Substitutions in a minibinder for a bacterial monooxygenase

The target is antibiotic biosynthesis monooxygenase from Caldilineaceae bacterium.

Target sequence: MTHARFVYVHLQPDKIDNAIALFRHTILPATQEQTGFQGARLLVDRTSAQGVIVTLWESEAAMHATEASGYLGEQLAKLGELFSAPPTRAAYELAISV

Starting binder: MELERIRRAMRRAGIPESVIEAAGRAASDDRLLRRFARGAEAVEVLISLSPSAVRLFDAFVTLLREGRSPYSPEELDELFREFR

This is the structural model for those sequences.
């Protein structure tokens, strides 16, 4: 069953565009090589400088493998200098998609 | 023509030539893309650029990979004027 990881990020207001560019040009190309990766979304609220990184995985096991291998931590570290607070995360089964 | 204007603007914005060249090669070769994505210099440059310089970089890569800019001609002209 497809699973989604939501990573809630808190960005420095003047670094929102930098975070988007890092995600697009470094994080996404690397993440596309991870087994079971099925897509991603980056959502931003420019007023609050809050963001959500959504990644979709073919199974819960594939999703957790990216945590166990240290891959998720490595990618979040790329963004670390752009954060105003530590990220948090949650995971969900993808019950309906359109 | 638009690509060359973007390259010149990126140089004026202080983006290192090495990063511009690596990003350009990465647009057409998956192995070079993976190397670029893992590169410490690319990460350091992207975290340090001004918002306008980041938009130039994004336009450059998107134009090479997709054949079109994510920005309107008017938005690009504003960026070009900023880095005249």
């Amino acid at each position: 069953m497809t699973h989604a990881r939501f990573v809630y990020v808190h960005l420095q207001p003047d670094k929102i565009d930098n975070a988007i560019a890092l995600f697009r040009h470094t994080i996404l190309p690397a993440t596309q090589e991870q087994t079971g990766f099925q897509g991603a979304r980056l959502l931003v609220d420019r007023t609050s400088a809050q963001g959500v990184i959504v990644t979709l995985w073919e199974s819960e096991a594939a999703m957790h493998a990216t945590e166990a291998s240290g891959y998720l931590g490595e990618q979040l570290a790329k963004l670390g200098e752009l954060f105003s607070a530590p990220p948090t995360r949650a995971a969900y089964e993808l019950a309906i998609s359109v | 023509m638009e690509l060359e204007r973007i390259r010149r603007a990126m140089r004026r914005a202080g983006i290192p030539e090495s990063v511009i060249e690596a990003a350009g090669r990465a647009a057409s070769d998956d192995r070079l893309l993976r190397r670029f994505a893992r590169g410490a210099e690319a990460v350091e440059v992207l975290i340090s650029l001004s918002p306008s310089a980041v938009r130039l970089f994004d336009a450059f890569v998107t134009l090479l990979r997709e054949g079109r800019s994510p920005y309107s001609p008017e938005e690009l002209d504003e960026l070009f004027r900023e880095f005249r």

All structures and binding effects here, however plausible, are computed predictions rather than measurements.

Q: The binder's Ile47 touches target Glu81 and makes backbone hydrogen bonds with Lys15 and Asn18, while its Phe57 rests against target His25. What does I47L+F57D do?

A: Predicted binding is much weaker, with no reliable docked arrangement. Swapping a ring for a small, charged group may remove useful packing, though Leu47 could also contribute.

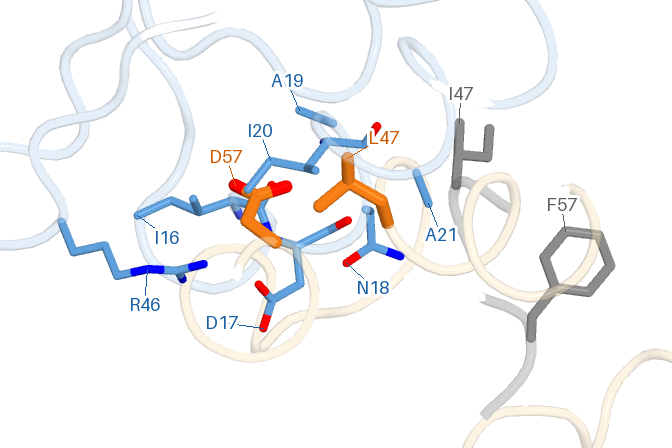
I47L+F57D overlaid on the earlier pose near target Asp17, Asn18 and Ala21, with old side chains gray, new ones orange and target residues blue. In every panel, a dashed line is a polar contact in that particular model; only those that persist from model to model count as bonds in the text.

Q: Binder Pro51 grazes target Asp14 and Asp17. How does P51G+F57H, which also changes the ring beside target His25, fare?

A: It is predicted to be very harmful, and the binder's placement becomes uncertain. Glycine may loosen helix 5, and histidine is more polar than phenylalanine.

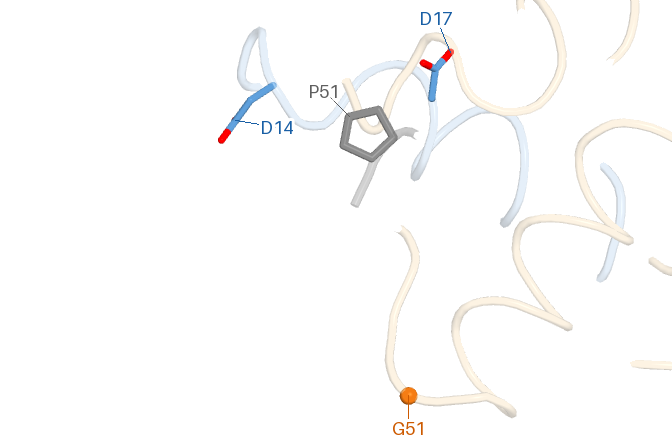
P51G overlaid on the earlier pose beside target Asp14 and Asp17.

Q: Binder Leu33 lies against target Pro29, and binder Asp58 forms a salt bridge with Arg24 and a hydrogen bond with His25. What follows from L33D+D58N?

A: Predicted affinity is far lower, and no dependable complex emerges. Asparagine lacks the charge for a salt bridge, and aspartate is probably a poor partner for proline's nonpolar ring.

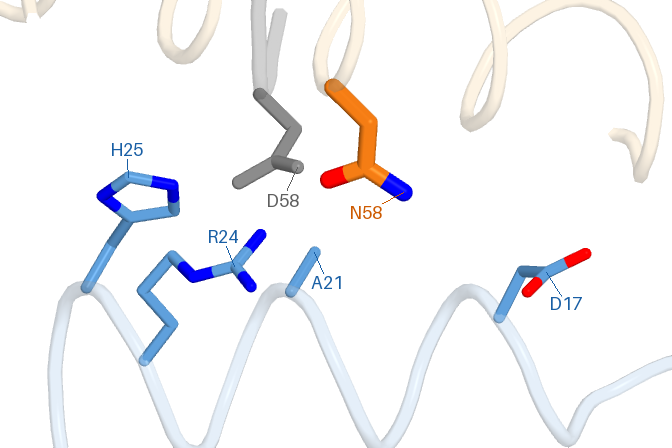
D58N near target Ala21, Arg24 and His25.

Q: Binder Phe57 and Asp58 both meet target His25, with Asp58 also pairing with Arg24. What about F57Y+D58Q?

A: The pair is computed to be strongly unfavorable, leaving the binding mode unresolved. Lost charge at 58 is again a plausible cause, as is the added hydroxyl at 57.

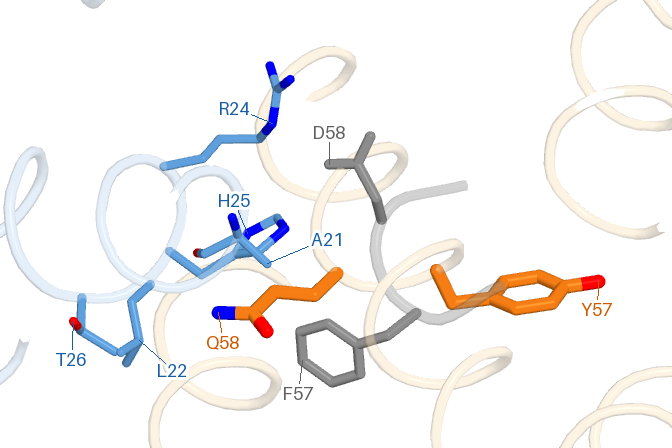
F57Y+D58Q overlaid on the earlier pose near target Arg24, His25 and Thr26.

Q: Binder Ile47 reaches target Glu81, and binder Val54 sits against Asp17 and Asn18. What is the effect of I47S+V54A?

A: It is predicted to be helpful, and this variant becomes the current lead. Ser47 leaves Glu81 but keeps the backbone bonds to Lys15 and Asn18, and Ala54 retains valine's partners. Binder Arg55 and Asp58 gain packing with target Asp17 and Ala21, respectively, while binder Leu46 loses Ala21. Smaller side chains may let helix 5 settle differently, but neither substitution can be credited alone.

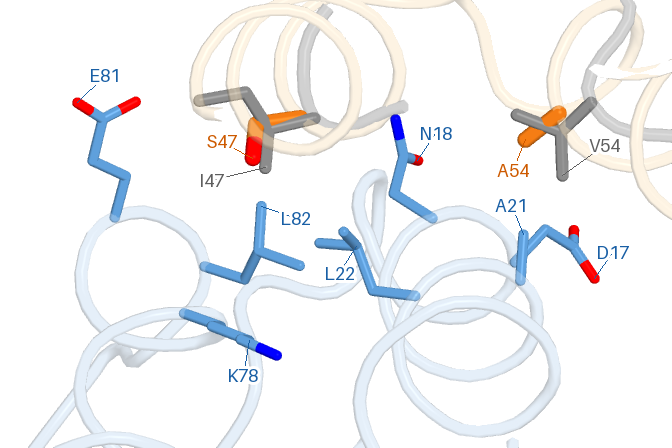
I47S+V54A with target Asp17, Asn18, Lys78 and Glu81.

Q: In the current lead, Ala37 touches target Thr26 and makes a backbone hydrogen bond with Lys78, while Val61 contacts target His25. How does A37Y+V61A compare?

A: It is predicted to destabilize the complex severely, and no trustworthy pose remains. Tyrosine may be too bulky for alanine's place, although position 61 changes too.

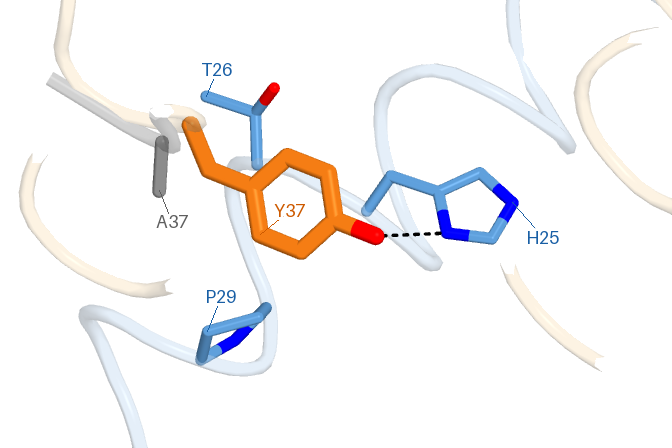
A37Y near target His25, Thr26 and Pro29.

Q: Binder Leu46 touches target Leu22 and makes a backbone hydrogen bond with Asn18. Binder Arg55 pairs with target Asp17 but lies near the like-charged target Arg46. What does L46V+R55Q do?

A: Predicted binding is far weaker, without a credible docking. Any relief from repulsion may be outweighed by losing the salt bridge, and valine may fall short of Leu22.

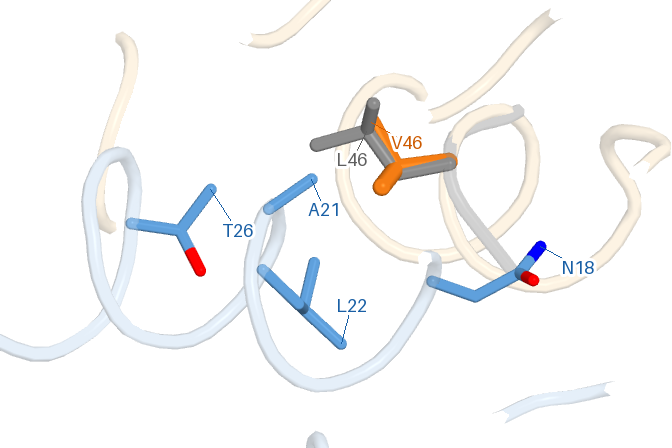
L46V near target Asn18, Ala21 and Leu22.

Q: The binder's loop residue Leu49 makes a backbone hydrogen bond with target Asn18, and its Ala54 touches Asp17 and Asn18. What comes of L49F+A54M?

A: This variant is computed to be highly unfavorable and cannot be placed with confidence. Two larger side chains may crowd the area around Asn18.

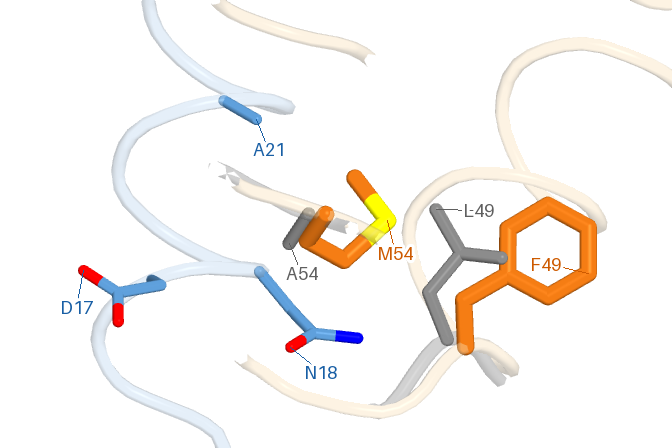
L49F+A54M near target Asp17, Asn18 and Ala21.

Q: Binder Val43 contacts target Leu22 and Lys78, while binder Asp58 engages Ala21, Arg24 and His25. How does V43F+D58E fare?

A: Predicted affinity is much lower, with no convincing bound structure. Glutamate preserves the charge, so its extra length, the bulk of Phe43, or both may be responsible.

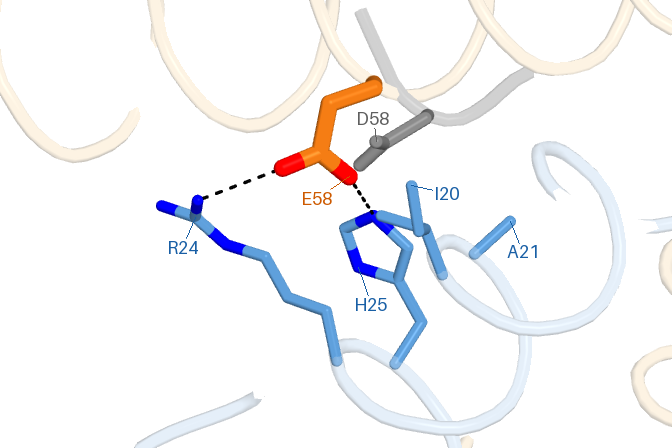
D58E near target Ala21, Arg24 and His25.

Q: Binder Phe57 leans on target His25, and the binder's loop residue Tyr71 just brushes Asp17. What happens with F57M+Y71R?

A: The combination is predicted to be very harmful. Arg71 forms a salt bridge with Asp17 but approaches the positive target Arg46, and Met57 holds no consistent contact. Repulsion and the missing ring probably outweigh the new charge pair.

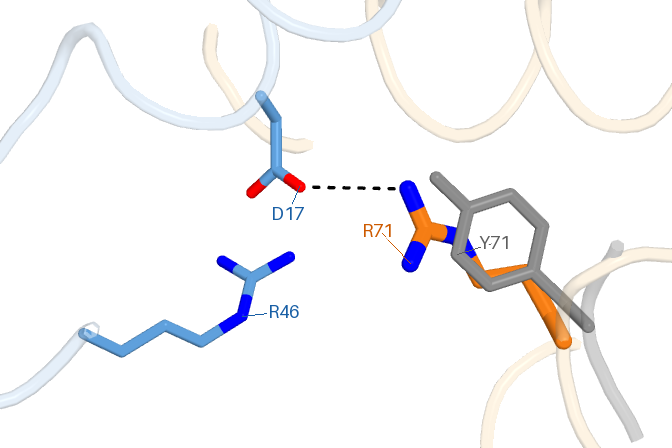
Y71R with target Asp17 and Arg46.

Q: Binder Ser47 makes backbone bonds with target Lys15 and Asn18, and binder Ala54 meets Asp17 and Asn18. What does S47V+A54T do?

A: Predicted binding is much weaker. Val47 keeps those bonds and adds target Leu82, but Thr54 loses Asn18, and binder Arg55 and Asp58 lose their packing with Asp17 and Ala21. Helix 5 may sit less snugly.

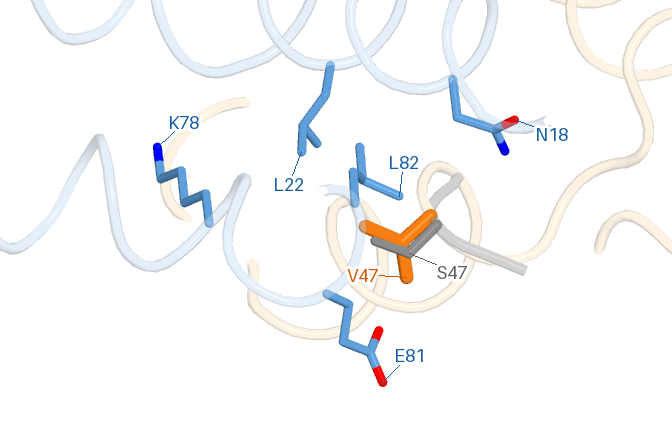
S47V near target Asn18, Glu81 and Leu82.

Q: With binder Leu33 on target Pro29 and binder Ala54 on Asp17 and Asn18, how does L33K+A54T compare?

A: It is computed to be unfavorable. Lys33 still touches Pro29, but Thr54 again loses Asn18, and binder Arg55 and Asp58 again shed packing. The repeated pattern suggests that threonine disturbs helix 5, though lysine may add to the cost.

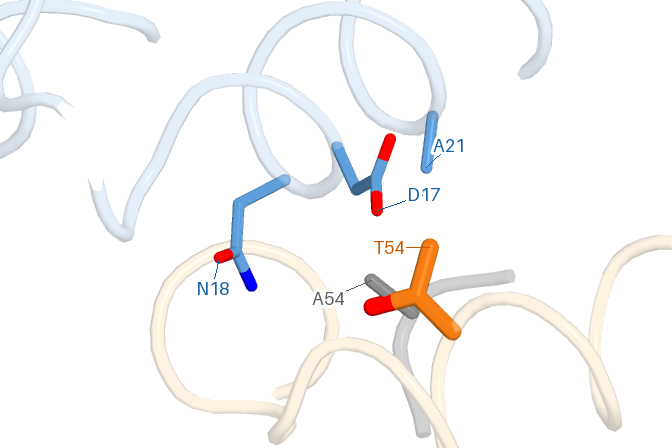
A54T beside target Asp17, Asn18 and Ala21.

Q: Binder Ala37 adjoins target Thr26 and Lys78, and binder Pro51 skims Asp14, Asp17 and Asn18. What follows from A37Y+P51H?

A: It is predicted to destabilize the complex greatly, leaving the binder's position in doubt. Tyr37 is shared with an earlier poor variant, which points toward crowding there without clearing His51.

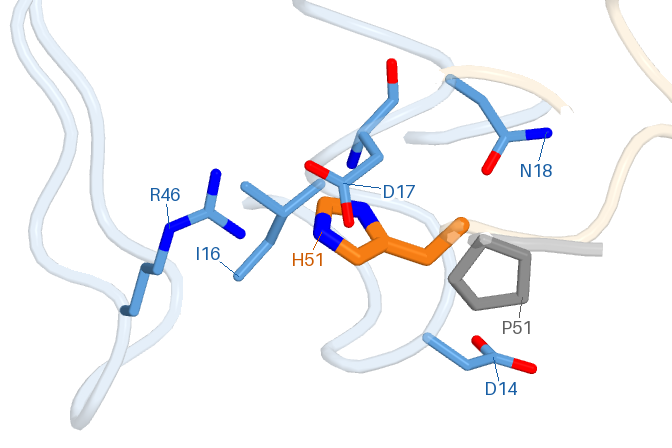
P51H overlaid on the earlier pose near target Asp14, Asp17 and Asn18.

Q: Binder Leu33 covers target Pro29, and binder Val43 spans Leu22 and Lys78. What is the effect of L33H+V43A?

A: Predicted affinity is lower. His33 stays on Pro29 and binder Leu46 regains target Ala21, but Ala43 reaches only Lys78. Losing the nonpolar contact with Leu22 may explain part of the decline.

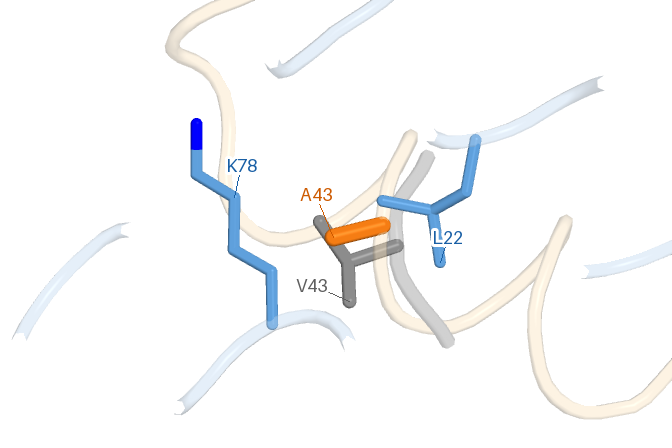
V43A with target Leu22 and Lys78.

Q: Binder Ala37 touches target Thr26 and Lys78, while binder Leu46 meets Asn18 and Leu22. How does A37Q+L46W fare?

A: It is computed to be strongly unfavorable. Both new side chains reach target His25, which gains hydrogen bonds, but position 37 loses its bond to Lys78. Binder Leu33 leaves Pro29, and binder Arg34 loses its salt bridge with target Glu33. The added bulk may lever helix 3 away.

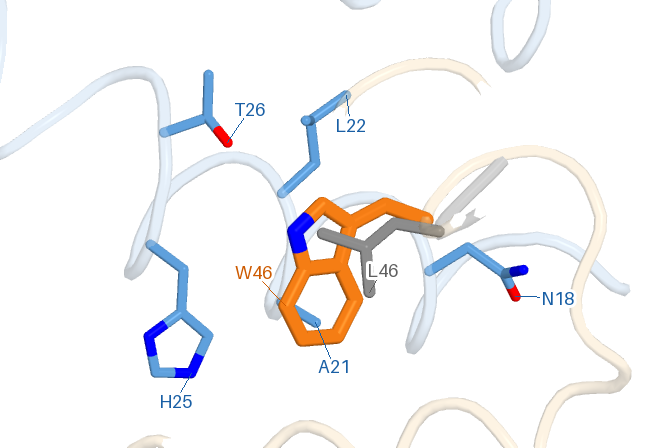
L46W near target Ala21, Leu22 and His25.

Q: Binder Ala54 lies against target Asp17 and Asn18, and binder Val61 against His25. What does A54V+V61A do?

A: Predicted binding is much stronger, and this variant becomes the current lead. Both positions keep their partners, and binder Asp58 loses packing with target Arg24 while retaining the salt bridge. The contacts do not explain the gain, and neither substitution is isolated. Ala61 is evidently compatible with a favorable prediction, adding to the suspicion against Tyr37 in A37Y+V61A.

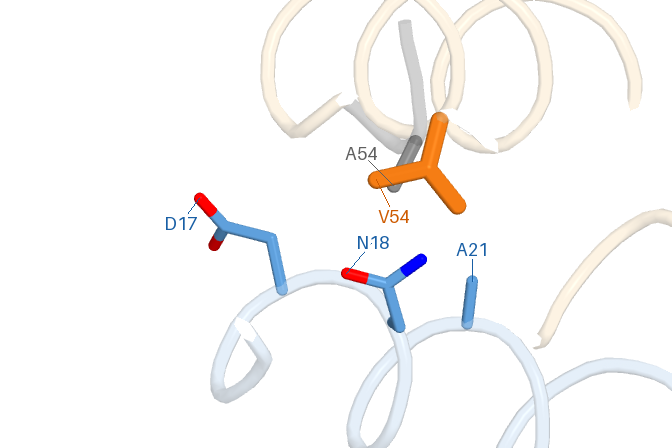
A54V beside target Asp17, Asn18 and Ala21.

This is the best design overall. With Val54 restored, it differs from the start by I47S+V61A, and its predicted affinity is far higher, with a confidently modelled interface.

Final binder: MELERIRRAMRRAGIPESVIEAAGRAASDDRLLRRFARGAEAVEVLSSLSPSAVRLFDAFATLLREGRSPYSPEELDELFREFR

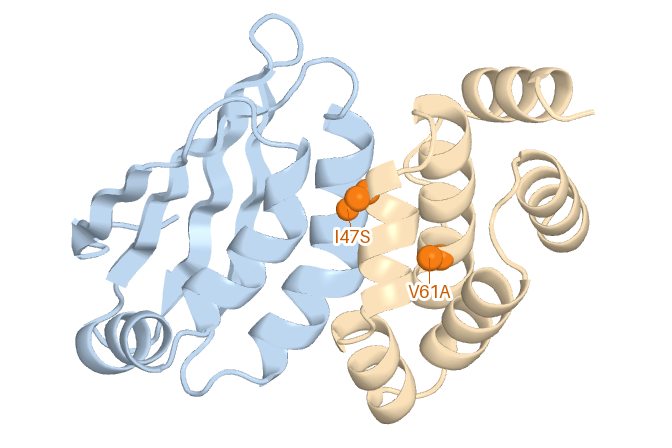
The final complex, with the target pale blue, the binder pale orange and side chains that differ from the start as orange spheres.

Because substitutions come in pairs, preferences at single positions are inferences. The predictions favor nonpolar binder residues of modest size along the target's helical face: Leu33 on Pro29, Ala37 on Thr26 and Pro29, and Val43 and Leu46 on Leu22. Around target Asn18, they favor a small Ser47, Val54 and the backbone bonds of positions 46, 47 and 49. Target His25 appears best served by Phe57, with Ala61 alongside in the best design.

They also favor keeping the salt bridges from binder Arg34, Arg55 and Asp58 to target Glu33, Asp17 and Arg24, respectively. They disfavor replacing Phe57, Asp58 or Pro51, adding bulk at 37, 43, 46 or 49, placing threonine or methionine at 54, and bringing more positive charge near target Arg46.